Reshaping an antibody Fv against thioredoxin

The target was thioredoxin, or possibly one domain of it: MIKVMSPSALEEQTKERALVVFSAPAWCAPCRALKPHVEALSNEVDYPVVDVDIDEAEAIRVMYDVMSVPRIYEFVNGEPVRELKGRTILALRTELAAE

The starting antibody Fv had these heavy and light variable domains: VH: QVQLTESGPGLVAPSQSLSITCTVSGFSLKRSYMHWVRQPPGKGLEWLVVIRFDDKIGYNSALKSRLSISKDNSKSQVFLKMNSLQTDDTAMYYCARGLVLDYWGQGTTLTVSS VL: DIELTQSPATLSVTPGDSVSLSCRASQSVIIKLHWYQQKSHESPRLLIKYATMLVSGIPSRFSGSGSGTDFTLSINSVETEDFGMYFCQQNQGGKYTFGGGTKLEIK

Folding the sequences together gives this model.
Amino acid sequence: MIKVMSPSALEEQTKERALVVFSAPAWCAPCRALKPHVEALSNEVDYPVVDVDIDEAEAIRVMYDVMSVPRIYEFVNGEPVRELKGRTILALRTELAAE
Amino acid sequence: QVQLTESGPGLVAPSQSLSITCTVSGFSLKRSYMHWVRQPPGKGLEWLVVIRFDDKIGYNSALKSRLSISKDNSKSQVFLKMNSLQTDDTAMYYCARGLVLDYWGQGTTLTVSS
Amino acid sequence: DIELTQSPATLSVTPGDSVSLSCRASQSVIIKLHWYQQKSHESPRLLIKYATMLVSGIPSRFSGSGSGTDFTLSINSVETEDFGMYFCQQNQGGKYTFGGGTKLEIK
Repeated sequence: MIKVMSPSALEEQTKERALVVFSAPAWCAPCRALKPHVEALSNEVDYPVVDVDIDEAEAIRVMYDVMSVPRIYEFVNGEPVRELKGRTILALRTELAAE
Repeated sequence: QVQLTESGPGLVAPSQSLSITCTVSGFSLKRSYMHWVRQPPGKGLEWLVVIRFDDKIGYNSALKSRLSISKDNSKSQVFLKMNSLQTDDTAMYYCARGLVLDYWGQGTTLTVSS
Repeated sequence: DIELTQSPATLSVTPGDSVSLSCRASQSVIIKLHWYQQKSHESPRLLIKYATMLVSGIPSRFSGSGSGTDFTLSINSVETEDFGMYFCQQNQGGKYTFGGGTKLEIK
């Protein structure tokens, strides 16, 4: 996964299709449980899977109104276009295969 | 390429209801933020409503009681409905796309006059 | 609701001048402040998003600054195609508000 902390770095990674994972690993146990699944997914896909720690990326948190974690979004052209609900690699593969 | 096209009745009598359609192409309506914004002649922009990719809706608080928004993803259309029209609802009506309104239609004029 | 106050209402300049347009929010919008240009008989065009981020295809003579409640759009060396209306817009809390606009006109 690609760690991003600034709005400009996020814009660069999301010019085309990308997944953006919002997390807070210091205090969010579900985020830590999710991490192996999204990390494995990042090795299978040909587009960026971006890791945003909301405790380190306040501007990004504000831009997208991230009020709870974990959140997984598909991004295109710097904007969220789908929220993914799966929390395992199998569930995420299934959602990503759907258009 | 992204296109947004507004269409509406043009002229409507006071107290009637309005329905305006935004027809889109070149992107997925299902996965988009879509807005309605109006501009009275010679005046500024007034945001009306947004429907999000997750179907949540945000309203201009002053107009909420008179507005509704809906979409038909299969037809690539977004609909604005507005009740109890008054002469001060005369404006250019735009649809726009994005979390930050990055694409705009050319607008359609609504005149409310008896 | 968050109100946006733009000043001045009208700014008369000669091409080549550098100018600053002000937008003030009634409460903090943090960085969720965006700038649009609208030329006569045209739809608005997004110039700057999130206070400072220049949109692809917008000339580099446009820049934005500020955070919280006070924001500025700057145009370095105004060109004749830059005359028109400029609007700020915020989207804090999922609701959108436009400022009243600044008219940039030829002196």

Binder residues carry H: or L: for the heavy or light chain, target residues carry no prefix, and numbering runs sequentially along each chain. The light chain faced helical residues around P7, E11 and A59 to M63, plus the loop residue D65. The heavy chain lay against Y64 and the strands bearing E74 and E79 to R82. Every structure and change in binding here was a computational prediction, not an observation. Each trial was built on, and compared with, the best design so far, called the current lead.

Trial 1. H:L99E changed a CDR-H3 leucine that rested against Y64 and E79 and made a backbone hydrogen bond to E79. By the model, the variant was far less likely to bind. The hydrogen bond survived, but the packing vanished, and L:I31 lost M63. Trading a nonpolar contact for a negative charge beside E79 was probably costly on both counts.

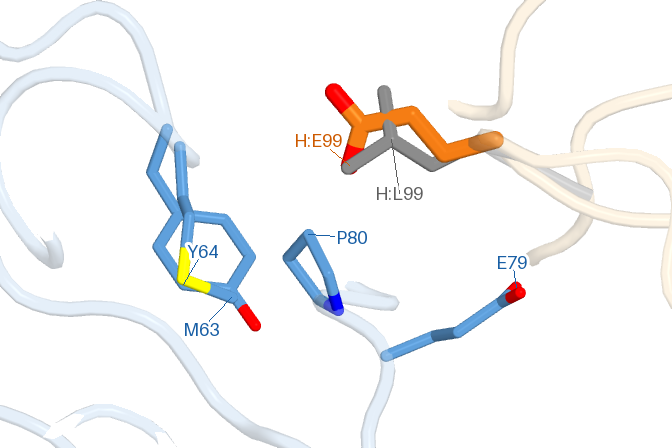
H:L99E is shown with M63, Y64, E79 and P80, with the old side chain gray, the new one orange and target residues blue. Here and below, any dashes link polar atoms that lie close in one sampled model; the text follows the consensus of the predictions, so the two can differ.

Trial 2. Next door, H:V100T replaced a valine that only grazed E79. The predicted chance of binding was essentially unchanged, and the starting design remained the current lead. Threonine, similar in shape, grazed E79 too, so its hydroxyl apparently found nothing useful to do.

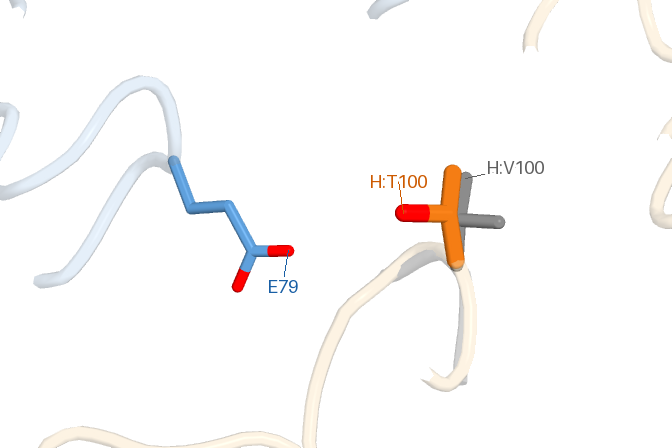
H:V100T is shown with E79.

Trial 3. L:I30G removed a CDR-L1 side chain that leaned on V62. The model rated this design less likely to bind. Glycine kept no lasting contact, and neighboring L:I31 lost A59. The helix surface at V62 seemed to need some nonpolar cover.

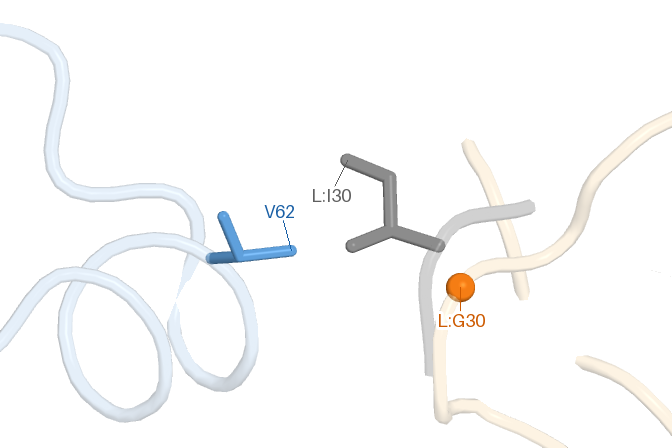
L:I30G is shown with V62.

Trial 4. H:L99Y + L:K32L altered the leucine on Y64 and E79 together with a CDR-L1 lysine. That lysine lay against V62 and M63, hydrogen-bonded to the V62 backbone and formed a salt bridge with D65. Binding became far less likely, by the model. No reliable pose emerged, so new contacts could not be read. Tyrosine may have been too bulky, and leucine could not replace lysine's polar bonds, but the two effects were inseparable.

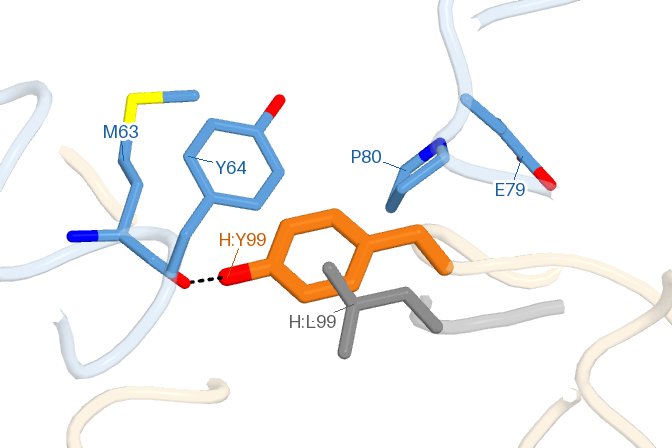
H:L99Y is shown with M63, Y64, E79 and P80.

Trial 5. L:M53K swapped a CDR-L2 methionine that sat against P7 and E11. This left the design less likely to bind in the model. The new lysine formed a salt bridge with E11, but L:K49 lost its own, the methionine's packing disappeared, and L:I31 lost A59. The swap seemingly just moved an existing charge pair while giving up nonpolar contact.

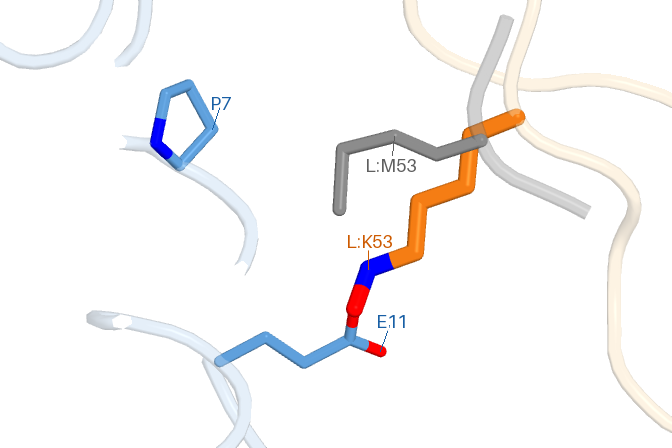
L:M53K is shown with P7 and E11.

Trial 6. L:I31Y replaced a CDR-L1 isoleucine touching A59 and M63. The modelled likelihood of binding fell. Yet tyrosine kept both contacts, added V62 and hydrogen-bonded to the A59 backbone. The contacts did not explain the result, though the larger ring may have fitted with strain.

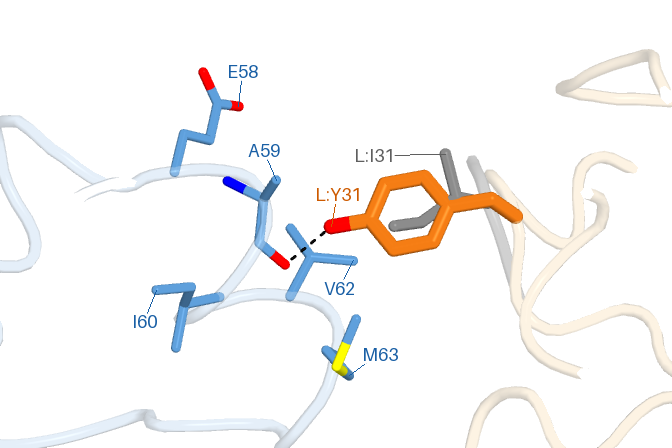
L:I31Y is shown with the stretch from E58 to V62 and with M63.

Trial 7. H:G58A + L:I30Y changed a CDR-H2 glycine with no lasting target contact and the isoleucine on V62. By the model, the pair was more likely to bind, and it became the current lead. Alanine stayed clear of the target, tyrosine still lay on V62, and L:I31 lost A59. The ring may have covered V62 better, or alanine may have steadied the backbone, but neither swap was tested alone.

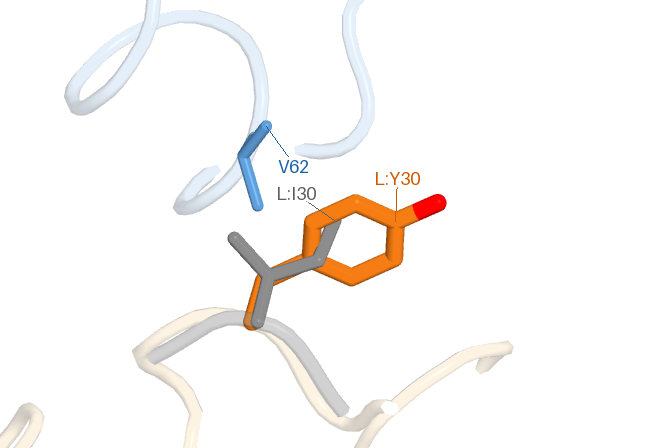
L:I30Y is shown with V62.

Trial 8. H:K30R + H:Y33L changed a CDR-H1 lysine that brushed the target's E99 and a tyrosine that brushed E79 and P80. The result was predicted to be less likely to bind. Arginine remained just as marginal, while leucine made no stable contact. Losing the ring near P80 was a plausible cause, though the arginine could have contributed.

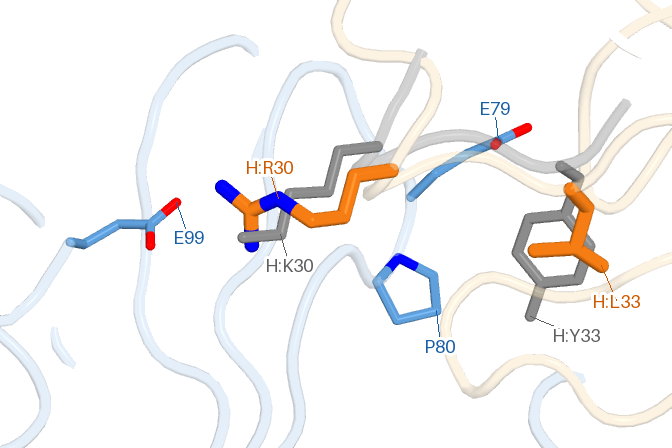
H:K30R + H:Y33L is shown with E79, P80 and E99.

Trial 9. H:Y33F took only the hydroxyl from that tyrosine at the edge of E79 and P80. The model judged it more likely to bind, making it the current lead. Phenylalanine now packed against P80. Aromatic faces pair well with proline rings, and shedding a polar group probably let this one settle in.

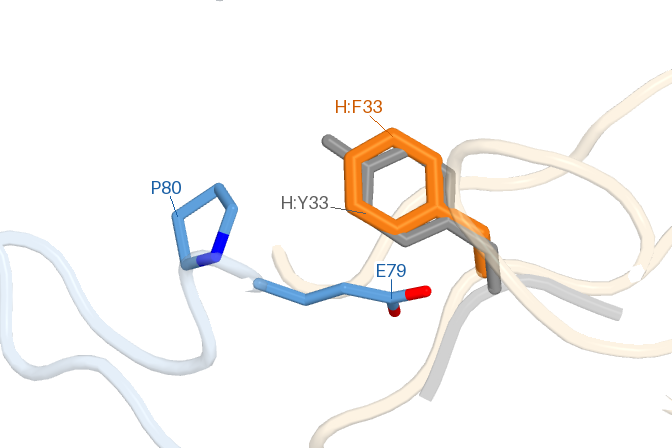
H:Y33F is shown with E79 and P80.

Trial 10. H:F33Y + L:Y30I returned the rings on P80 and V62 to their starting residues, leaving only H:G58A. Binding was less likely than with the current lead, by the model. Tyrosine again merely skimmed P80, isoleucine still met V62, and H:R31 gained packing on R82. This agreed with trial 9, but could not reveal what the light-chain reversal cost.

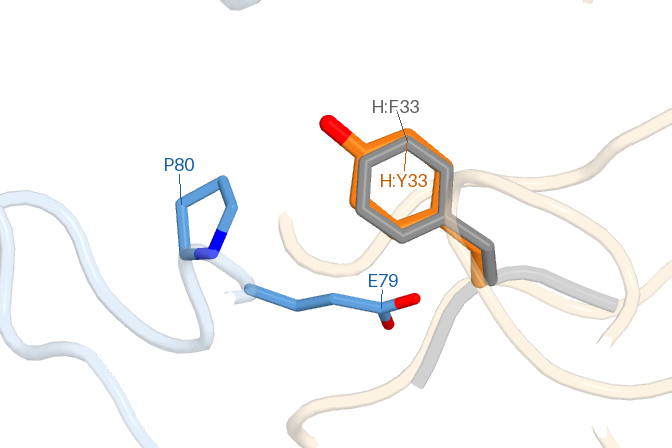
H:F33Y is shown with E79 and P80.

Trial 11. H:L99N + L:G93Q replaced the leucine on Y64 and E79 and a CDR-L3 glycine that grazed D65. The model found the variant less likely to bind. Asparagine kept the backbone hydrogen bond to E79, and H:V100 added another, but the leucine's packing was gone. Glutamine held no contact. As in trial 1, hydrogen bonding seemed a poor substitute for nonpolar fit, although the glycine swap may have mattered too.

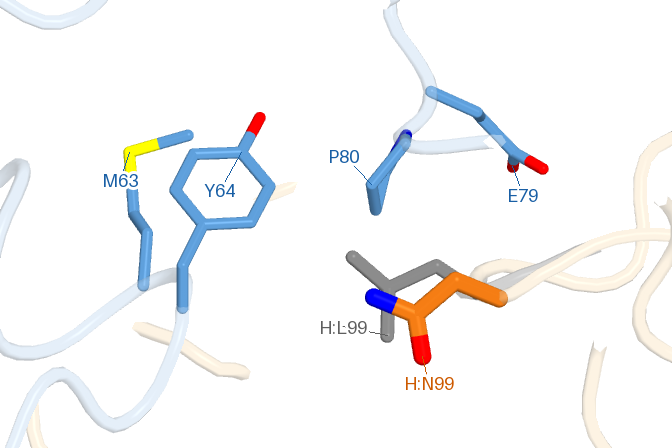
H:L99N is shown with M63, Y64, E79 and P80.

Trial 12. L:Y50M exchanged a CDR-L2 tyrosine that lay against M63. In the model, the design became far less likely to bind. Methionine still reached M63, but L:I31 no longer did. Methionine side chains pack well against aromatic rings, and a flexible replacement probably could not hold M63 in the same way.

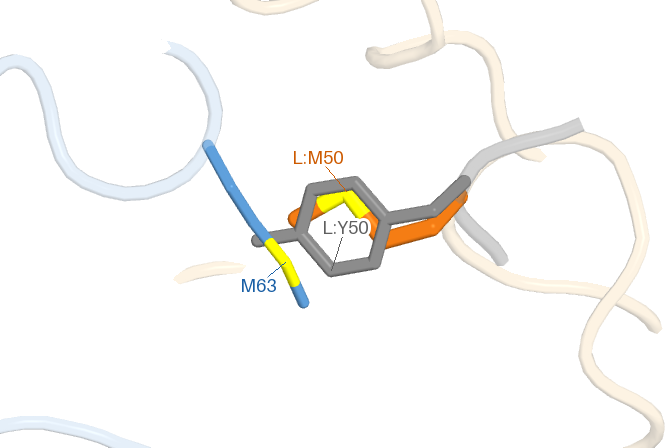
L:Y50M is shown with M63.

Trial 13. L:K32P + L:K49Y changed the lysine spanning V62, M63 and D65 and the framework lysine paired with E11. This combination was predicted to be far less likely to bind. Proline had no stable contact, and tyrosine offered E11 only a hydrogen bond. Across the interface, H:R52 hydrogen-bonded to Y73 but approached the like-charged R71, while H:D54 neared E83. Losing both salt bridges plausibly shifted the binder, and proline may also have distorted the loop.

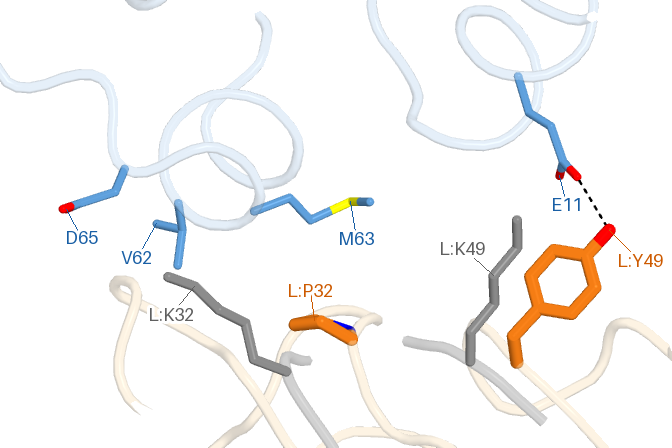
L:K32P + L:K49Y is shown with E11, V62, M63 and D65.

Trial 14. H:F33R put arginine in place of the ring on P80. The modelled chance of binding dropped sharply. Arginine formed a salt bridge with E79 and a hydrogen bond to the P80 backbone, and H:R31 gained packing on R82. However, the ring's contact was gone, H:F53 lost Y73 and P80, and L:M53 lost E11. The new polar bonds apparently could not repay the disrupted packing.

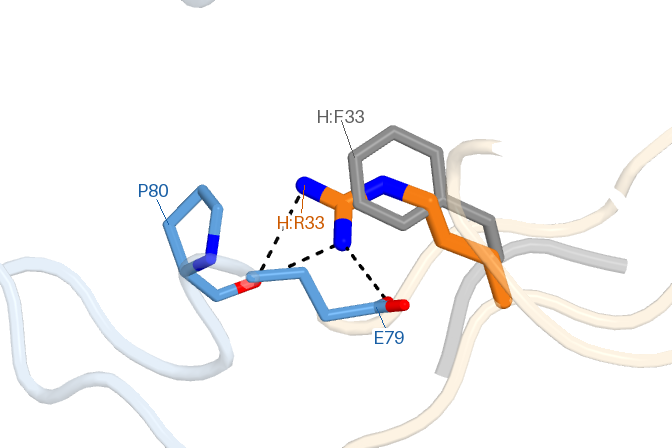
H:F33R is shown with E79 and P80.

Trial 15. H:R31K + H:F53S changed two residues facing the strands. The CDR-H1 arginine paired with E74 and touched V81, close to the like-charged R82, while the CDR-H2 phenylalanine covered Y73, P80, V81 and R82. By the model, the pair was far less likely to bind. Lysine kept only V81, and serine made just a hydrogen bond to the V81 backbone. H:F33 lost P80 and L:M53 lost E11, though L:I31 regained A59. The missing ring and the missing salt bridge could each have been responsible.

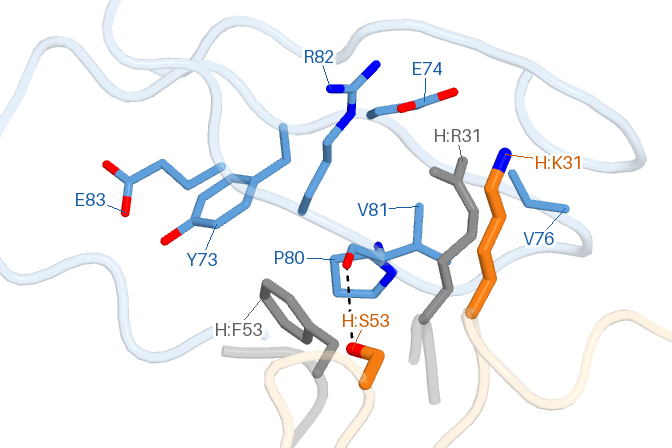
H:R31K + H:F53S is shown with Y73, E74, V76 and P80 to E83.

Trial 16. H:L101F + L:Y30I replaced a CDR-H3 leucine with no lasting target contact and the tyrosine on V62. The model made this design less likely to bind. Phenylalanine stayed off the target and isoleucine kept V62, while L:I31 traded M63 for A59 and H:R31 gained packing on R82. Both reversals of L:Y30 had now accompanied a decline, which hinted at the ring's value without isolating it.

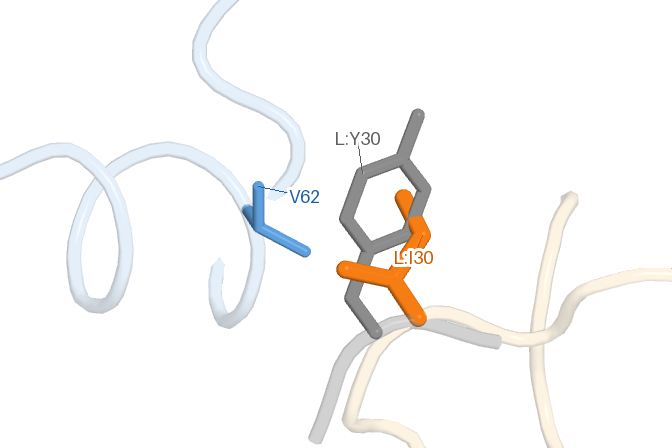
L:Y30I is shown with V62.

Trial 17. H:R31S + L:G93Y swapped the arginine on E74 and V81 and the glycine near D65. Binding came out far less likely in the model. Serine touched V81 but could not form the salt bridge, and tyrosine only skimmed D65. L:Y30 gained A59, while L:K32 lost M63. The lost E74 pairing, shared with trial 15, was a likely factor, although tyrosine may also have disturbed the light-chain loops.

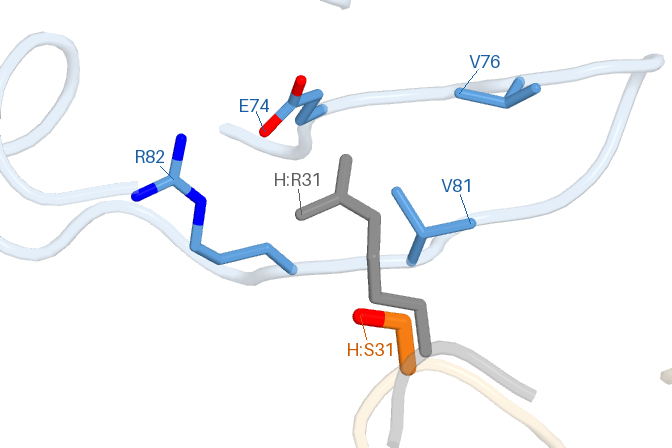
H:R31S is shown with E74, V76, V81 and R82.

Trial 18. H:V100L lengthened the CDR-H3 valine that grazed E79. By the model, this design was more likely to bind, and it became the current lead. Leucine made no stable target contact, so the interface offered no explanation. Its extra bulk, which threonine had lacked, may have supported the loop from within the antibody.

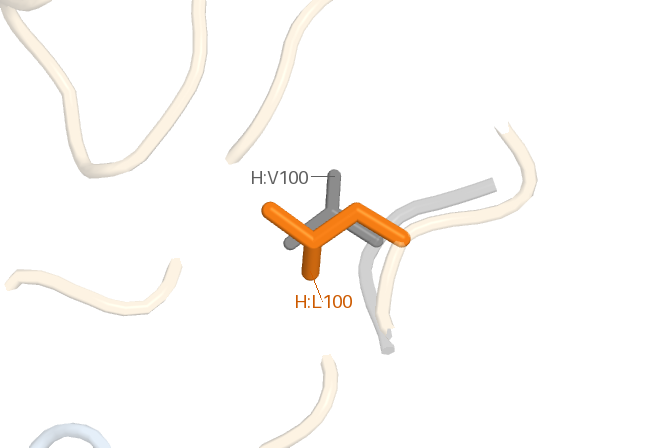
H:V100L is shown with no target residue near enough to draw.

The best design overall carried H:Y33F + H:G58A + H:V100L + L:I30Y. It had a confidently predicted interface and, by the model, was far more likely to bind than the start.

Its sequence was: VH: QVQLTESGPGLVAPSQSLSITCTVSGFSLKRSFMHWVRQPPGKGLEWLVVIRFDDKIAYNSALKSRLSISKDNSKSQVFLKMNSLQTDDTAMYYCARGLLLDYWGQGTTLTVSS VL: DIELTQSPATLSVTPGDSVSLSCRASQSVYIKLHWYQQKSHESPRLLIKYATMLVSGIPSRFSGSGSGTDFTLSINSVETEDFGMYFCQQNQGGKYTFGGGTKLEIK

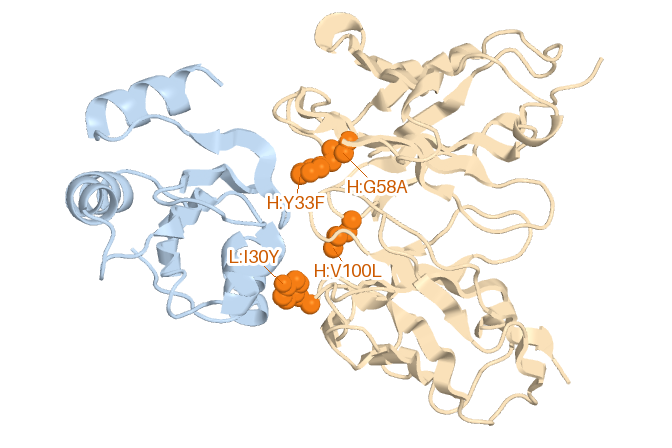
The whole final complex is shown with the target pale blue, the binder pale orange and the side chains that differ from the start as orange spheres.

The predictions favored nonpolar packing on two patches of thioredoxin. On the heavy-chain side, that meant phenylalanine at H:33 against P80, another at H:53 across Y73 and P80 to R82, and leucine at H:99 against Y64 and E79. On the light-chain side, it meant tyrosine at L:50 and isoleucine at L:31 on M63, a substantial side chain such as tyrosine at L:30 on V62, and methionine at L:53 on P7 and E11. Away from direct contact, leucine was favored at H:100.

The predictions also favored keeping three charge pairs, H:R31 with E74, L:K32 with D65 and L:K49 with E11, although these residues were only ever changed alongside others. They argued against an acid at H:99 beside E79, extra bulk at L:31, a bare glycine at L:30 and, most consistently, giving up established packing for a new salt bridge or hydrogen bond.